Client: How does a nanobody grip a site where greasy leucines and a proline lie among charged and polar side chains? My target is a polyketide cyclase from Micrococcales, possibly just one domain of it.

Target sequence: MIHDDIVSQETYWEVASVPVVTQGRAVIDVPASTAWALLADYANDPLWRKGVTRMDQRPQGLVCDGAHVVEELRILGRTVVTQIELHDVQPGTSFAWRAIDGPGAHGTRAIIPLGSARCEIRTYREITLRGLDRLLHPVVSWSMARTERDDLRRAAALVAEHAASR

Starting nanobody: EVQLVESGGGLVQAGGSLRLSCVASGITIRSNIMAWYRQPPGNERDWVATILVSVTAYADSVKGRFTVSRDNAKNTLYLQMNSLEPEDTATYYCWDKTNNIWGQGTLVTVSS

Predicted starting complex, target first:
Amino acid sequence: MIHDDIVSQETYWEVASVPVVTQGRAVIDVPASTAWALLADYANDPLWRKGVTRMDQRPQGLVCDGAHVVEELRILGRTVVTQIELHDVQPGTSFAWRAIDGPGAHGTRAIIPLGSARCEIRTYREITLRGLDRLLHPVVSWSMARTERDDLRRAAALVAEHAASR
Amino acid sequence: EVQLVESGGGLVQAGGSLRLSCVASGITIRSNIMAWYRQPPGNERDWVATILVSVTAYADSVKGRFTVSRDNAKNTLYLQMNSLEPEDTATYYCWDKTNNIWGQGTLVTVSS
Repeated sequence: MIHDDIVSQETYWEVASVPVVTQGRAVIDVPASTAWALLADYANDPLWRKGVTRMDQRPQGLVCDGAHVVEELRILGRTVVTQIELHDVQPGTSFAWRAIDGPGAHGTRAIIPLGSARCEIRTYREITLRGLDRLLHPVVSWSMARTERDDLRRAAALVAEHAASR
Repeated sequence: EVQLVESGGGLVQAGGSLRLSCVASGITIRSNIMAWYRQPPGNERDWVATILVSVTAYADSVKGRFTVSRDNAKNTLYLQMNSLEPEDTATYYCWDKTNNIWGQGTLVTVSS
């Protein structure tokens, strides 16, 4: 039953819809609480996410259910503004997000303890390609995967540097 | 008592430079997430720059002109503002995001 596994990465040959799914993982030698404090607060995203020039979460601080985020992203000389709603927040562990305007997008961030002094950062991002954009699926999929990987490396470095400075 | 006190604002001609200071007392800012915001007259507060340890990020409108830095020995955050434009006119605020403490602001006016 190939189509029963909807949340896993599908092949981009699927005809009915064309999602682009990107997953990222990074292991860091810091406690999960240290990573959560930095990565579960969208105001910090400009420090590690490429192309993010403004990030306004309301209410400010650690993520919570129903929080609203205005993300400003610089892409190829253009400014793109996206509104995001946060949901399914499990404090210290994970949260989900979805775009409430523009093209369909949603995802998660999770911090998984690997003992008292280590953790794994996990991210999931899905966007939907529609119309003629579906023909670009392989290029978009590759570009998103590369961006996510590079962003997670910066996130891991940021968290490690912060922990070491303490 | 914990305070952030900004200084260094004033009147400057377009193309000029200013250096803002934010002196922290009652807390140590060395490992904190620190930021600069500005509020133009009649407008909402806008993000300018953030610093954590050695990592910095800037709003697109100030990149290449503004530099955020920190002197840990003086427990002071700085904003070096170069090539100032009339659009940079605002009250500039220091924010210790880690402790969620704001300064009271310093006014910068850029004349043409």

Consultant: It has to cover the nonpolar surface while giving nearby charges suitable partners. In the starting model, the binder's CDR2 lies over the target's Leu47 and Leu158, and its framework carboxylates pair with target arginines. Every structure here is computed, and every statement about binding comes from a prediction, not a measurement. Numbering runs sequentially along each chain, with no antibody scheme.

Client: The binder's Ile33, in CDR1, rests against the target's Leu38. What does I33E do?

Consultant: The mutant is predicted to bind far more weakly than the starting design, and no reliable pose emerges. A carboxylate beside a leucine probably gives up water without gaining a partner.

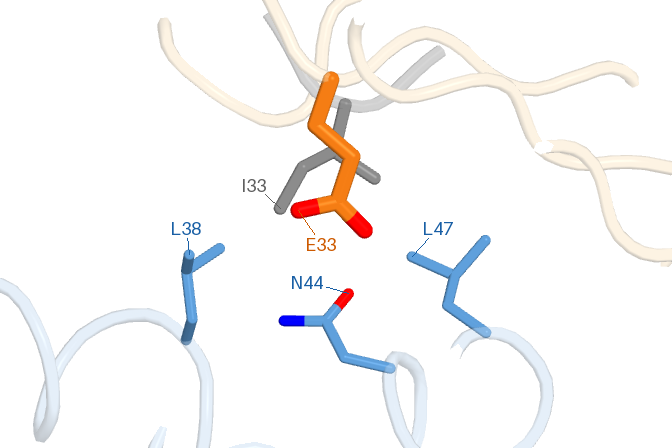
I33E beside the target's Leu38, Asn44 and Leu47, with the old side chain gray, the new one orange and target residues blue. Throughout, dashed lines are the polar contacts of just the one model drawn; the text counts only contacts that most of the models share.

Client: And I33M, which offers Leu38 a different nonpolar side chain?

Consultant: It underperforms badly in silico, also without a trustworthy pose. Hydrophobicity alone seems insufficient, so isoleucine's compact, branched shape may matter.

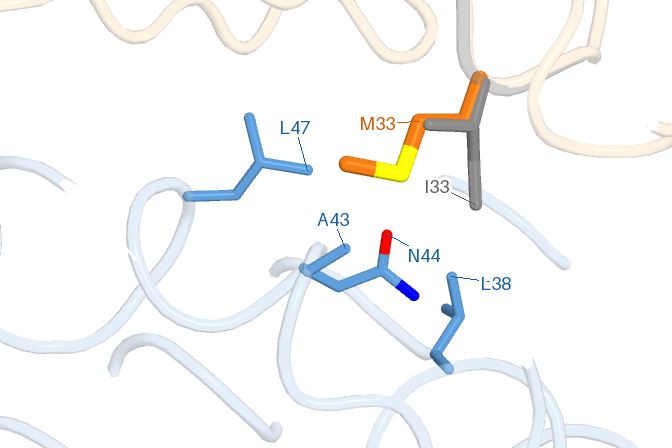
I33M laid onto the earlier design's pose, near the target's Leu38, Ala43, Asn44 and Leu47.

Client: In CDR2, the binder's Val55 touches the target's Leu47 and Leu158. How does V55W fare?

Consultant: Predicted binding is essentially unchanged, so valine stays. Tryptophan keeps those leucine contacts, reaches the target's Arg154 and Ala157, and hydrogen-bonds to its Glu161. There seems to be room for bulk, but the added contacts bring no evident gain.

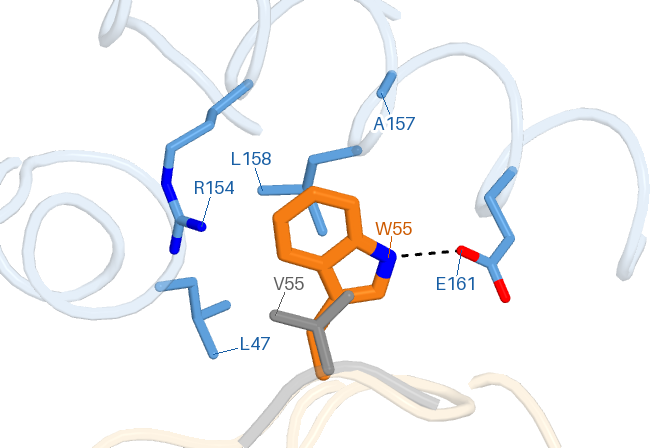
V55W with the target's Leu47, Arg154, Ala157, Leu158 and Glu161.

Client: The binder's Ser31, in CDR1, hydrogen-bonds to the target's Ser165, including its backbone, and leans on Arg166. What about S31H?

Consultant: This mutant is predicted to bind more weakly. Its placement is too uncertain to read contacts from, but a ring may fit poorly where a small hydroxyl approaches the target's backbone.

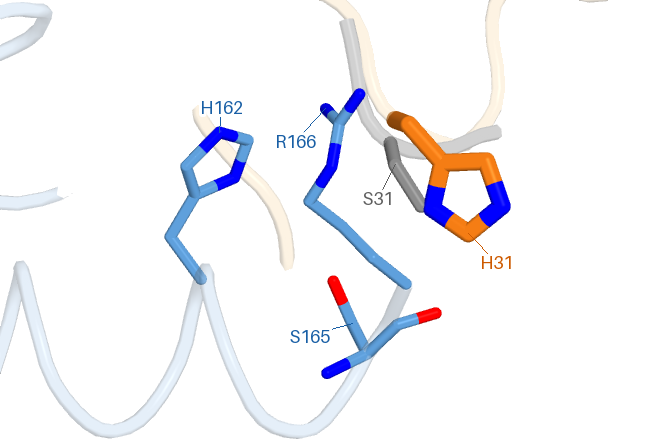
S31H near the target's His162, Ser165 and Arg166.

Client: The binder's Ser54, in CDR2, hydrogen-bonds to the target's Glu161. What happens with S54A?

Consultant: It underperforms by a wide margin in silico, and the complex cannot be modelled with confidence. Alanine lacks the hydroxyl, which may matter for that bond or for the loop's own shape.

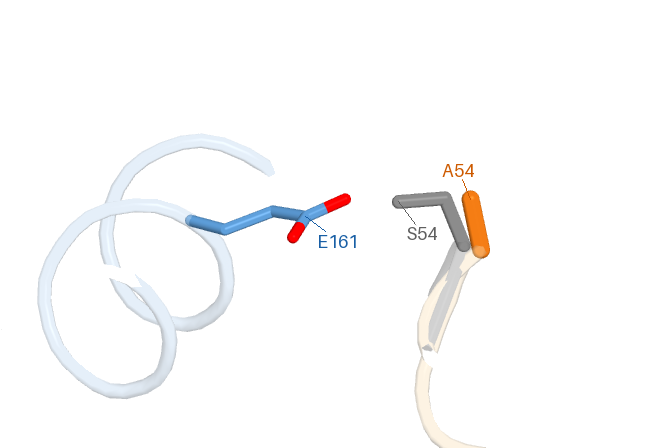
S54A beside the target's Glu161.

Client: What does S31E do in place of the binder serine that contacts the target's Ser165 and Arg166?

Consultant: Much weaker binding is predicted, with no dependable pose. One might expect glutamate to pair with the arginine, but its length and charge may suit the backbone near Ser165 poorly.

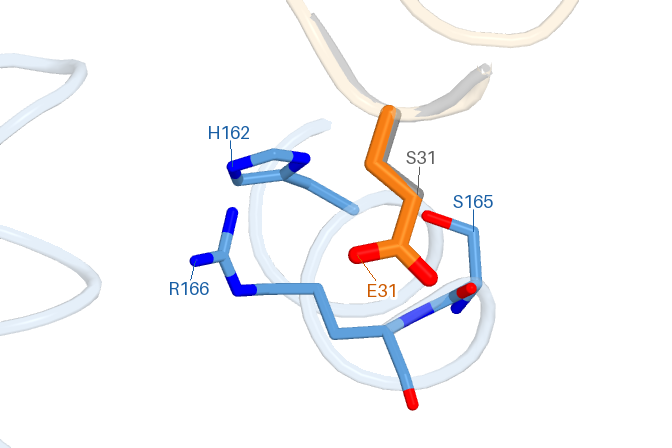
S31E laid onto the earlier design's pose, near the target's His162, Ser165 and Arg166.

Client: In CDR3, the binder's Lys97 forms a salt bridge with the target's Asp41 and lies against Ala43. And K97M?

Consultant: In silico, it underperforms heavily and yields no convincing pose. Methionine keeps a long, flexible chain but drops the charge, which suggests that pairing with Asp41 is important.

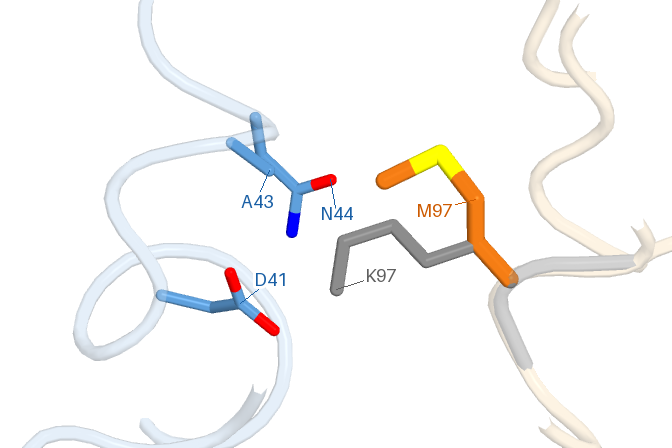
K97M laid onto the earlier design's pose, near the target's Asp41, Ala43 and Asn44.

Client: The binder's Thr50, in CDR2, sits against the target's Leu47. How does T50I compare?

Consultant: It is predicted to bind far more tightly and becomes the running best. Isoleucine touches the same leucine, keeping threonine's branching while replacing the hydroxyl with hydrocarbon, probably a better match for that surface. The gain comes although the binder's Arg30 loses its hydrogen bond to the target's Ser165 backbone, and the binder's Ala57 slips off Leu47.

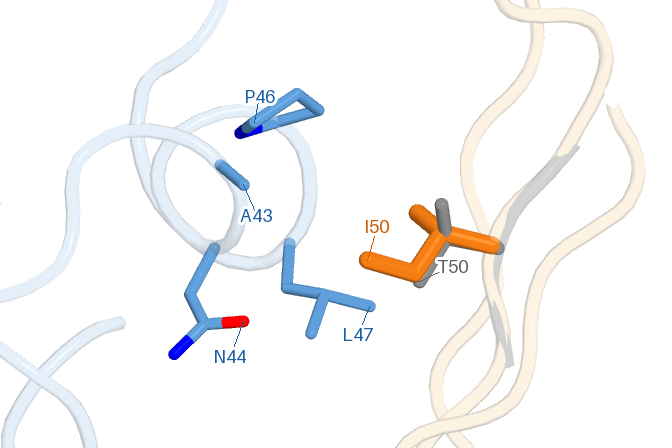
T50I with the target's Ala43, Asn44, Pro46 and Leu47.

Client: With Ile50 in place, the binder's Ser31 still bonds to the target's Ser165, and touches Arg166 with a backbone hydrogen bond as well. What about S31T?

Consultant: That underperforms the running best in silico. Threonine rests against Ser165 without the hydrogen bonds, and the binder's Trp47 loses contact with the target's Arg54. The added methyl may keep the hydroxyl from lining up.

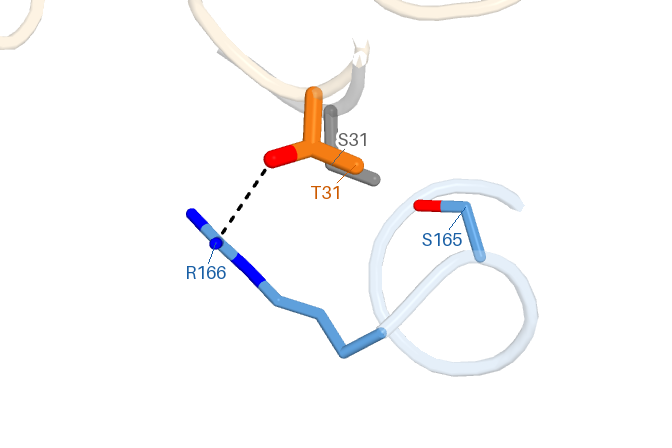
S31T with the target's Ser165 and Arg166.

Client: The binder's Tyr58, in CDR2, only grazes the target's Val52. What comes of Y58R?

Consultant: The mutant is predicted to bind far more weakly than the running best. Arginine grazes Val52 too, so the contacts leave this unexplained. Tyrosine may support the nanobody's own structure.

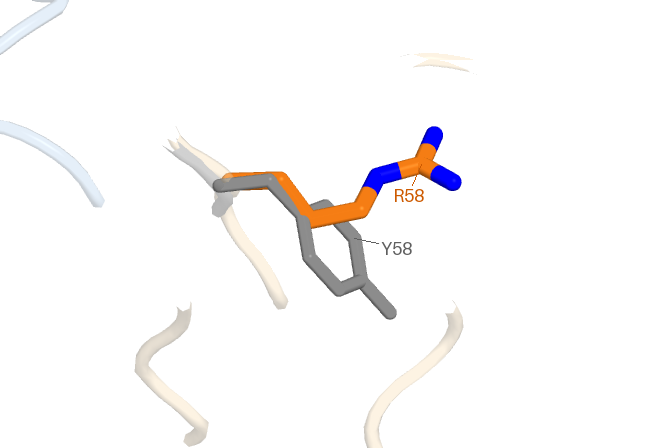
Y58R, with no target residue close enough to be drawn.

Client: The binder's Val53, also in CDR2, touches the target's Glu161. What does V53H do?

Consultant: It outperforms the running best in silico and takes its place, with Ile50 retained. Histidine lies against Glu161 and the target's His162, hydrogen-bonding to the latter. A polar ring plausibly suits this polar stretch of helix better than valine. Elsewhere, the binder's Lys97 gains a hydrogen bond to the target's Asn44, while the binder's Ser31 loses its bond to the Ser165 backbone and Ser54 its bond to Glu161.

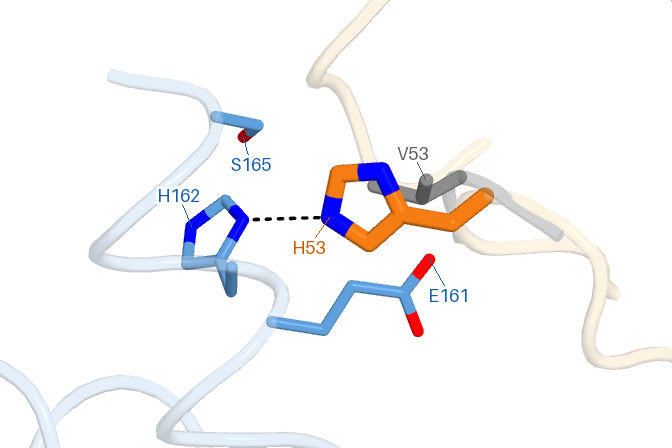
V53H with the target's Glu161, His162 and Ser165.

Client: The binder's Ile33 now only brushes the target's Leu38, Asn44 and Leu47. How does I33H fare?

Consultant: Binding is predicted to be much weaker, and the pose is unreliable. Glutamate, methionine and histidine all do poorly here, so isoleucine may fill a particular space or brace the binder's loops, despite its light contact with the target.

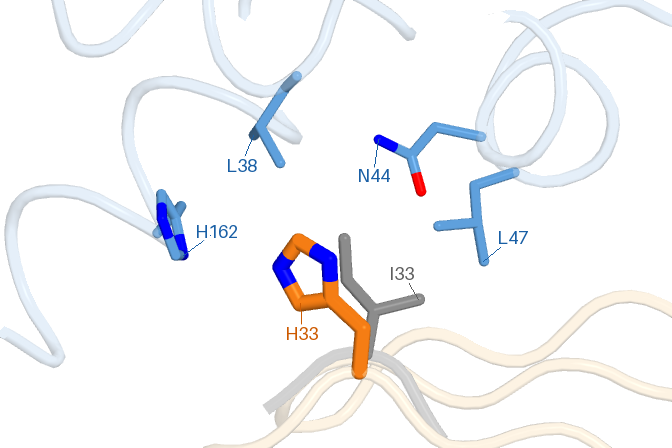
I33H near the target's Leu38, Asn44, Leu47 and His162.

Client: In CDR2, the binder's Ala57 sits against the target's Pro46. And A57Q?

Consultant: It greatly underperforms the running best in silico. Glutamine still touches Pro46, and the binder's Ser54 even regains its bond to the target's Glu161, so the contacts do not account for the drop. Perhaps a long polar side chain is awkward against the proline ring.

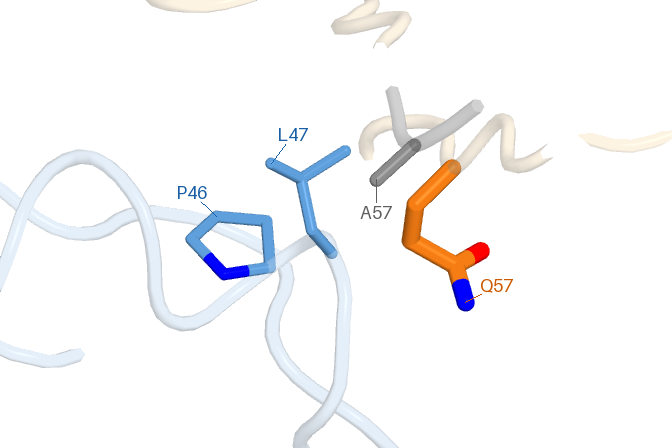
A57Q with the target's Pro46 and Leu47.

Client: In the running best, the binder's Ser31 just skims the target's His162 and Ser165. What about S31N?

Consultant: The mutant performs about equally in silico, so serine stays. Asparagine hydrogen-bonds to the Ser165 backbone with no clear benefit. A short, unbranched attachment carrying a small neutral polar group seems acceptable, though the other substitutions here come from designs in which this position makes closer contact.

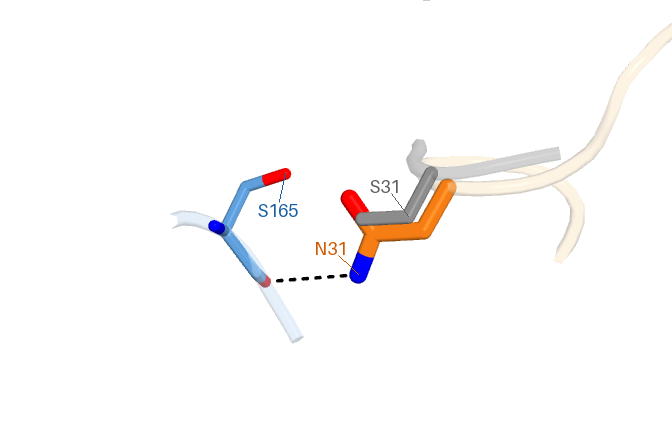
S31N beside the target's Ser165.

Client: The binder's Ser54 now makes only glancing contact with the target's Glu161. What does S54P do?

Consultant: Far weaker binding is predicted. Proline presses against Glu161, while the binder's His53 loses its contacts with Glu161 and His162, hydrogen bond included. Its rigid ring probably reshapes the loop. Since alanine also does poorly, and the running best manages without the Ser54 bond to Glu161, serine may matter mainly for loop conformation.

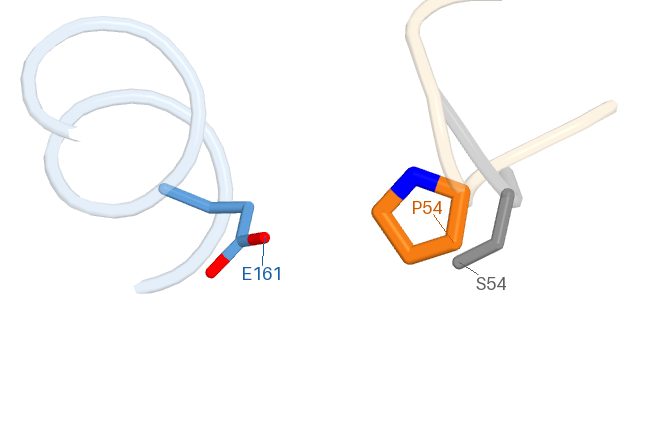
S54P beside the target's Glu161.

Client: Which design comes out best overall?

Consultant: The one carrying T50I and V53H. It is predicted to bind far more tightly than the starting nanobody, though confidence in its modelled interface is only moderate.

Final nanobody: EVQLVESGGGLVQAGGSLRLSCVASGITIRSNIMAWYRQPPGNERDWVAIILHSVTAYADSVKGRFTVSRDNAKNTLYLQMNSLEPEDTATYYCWDKTNNIWGQGTLVTVSS

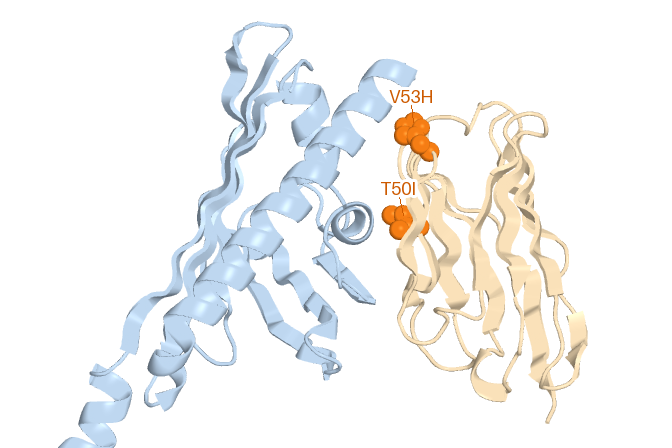
The whole final complex, with the target pale blue, the binder pale orange and the side chains that differ from the start as orange spheres.

Client: So what does this target want from a binder?

Consultant: The predictions favor nonpolar cover for the target's Pro46, Leu47 and Leu158, supplied by the binder's Trp47, Ile50, Leu52, Val55 and Ala57. Isoleucine is preferred to threonine at position 50, position 55 tolerates tryptophan, and position 57 does better with small alanine than with glutamine. Beside the target's Glu161 and His162, they favor a hydrogen-bonding histidine at binder position 53.

Around that patch, they favor complementary charges, notably the binder's Lys97 facing the target's Asp41. The binder's Glu44, Asp46 and Asp60 pair with the target's Arg58, Arg54 and Arg74, respectively, and its Trp95 rests on the target's Gln60, though no substitution tests these.

They also favor keeping the binder's Ile33, Ser54 and Tyr58, however slight their contacts look, with serine or asparagine at position 31. The changes they weigh against are removing the charge at 97, putting proline or alanine at 54, and placing a ring, a branch next to the backbone or an acid at 31.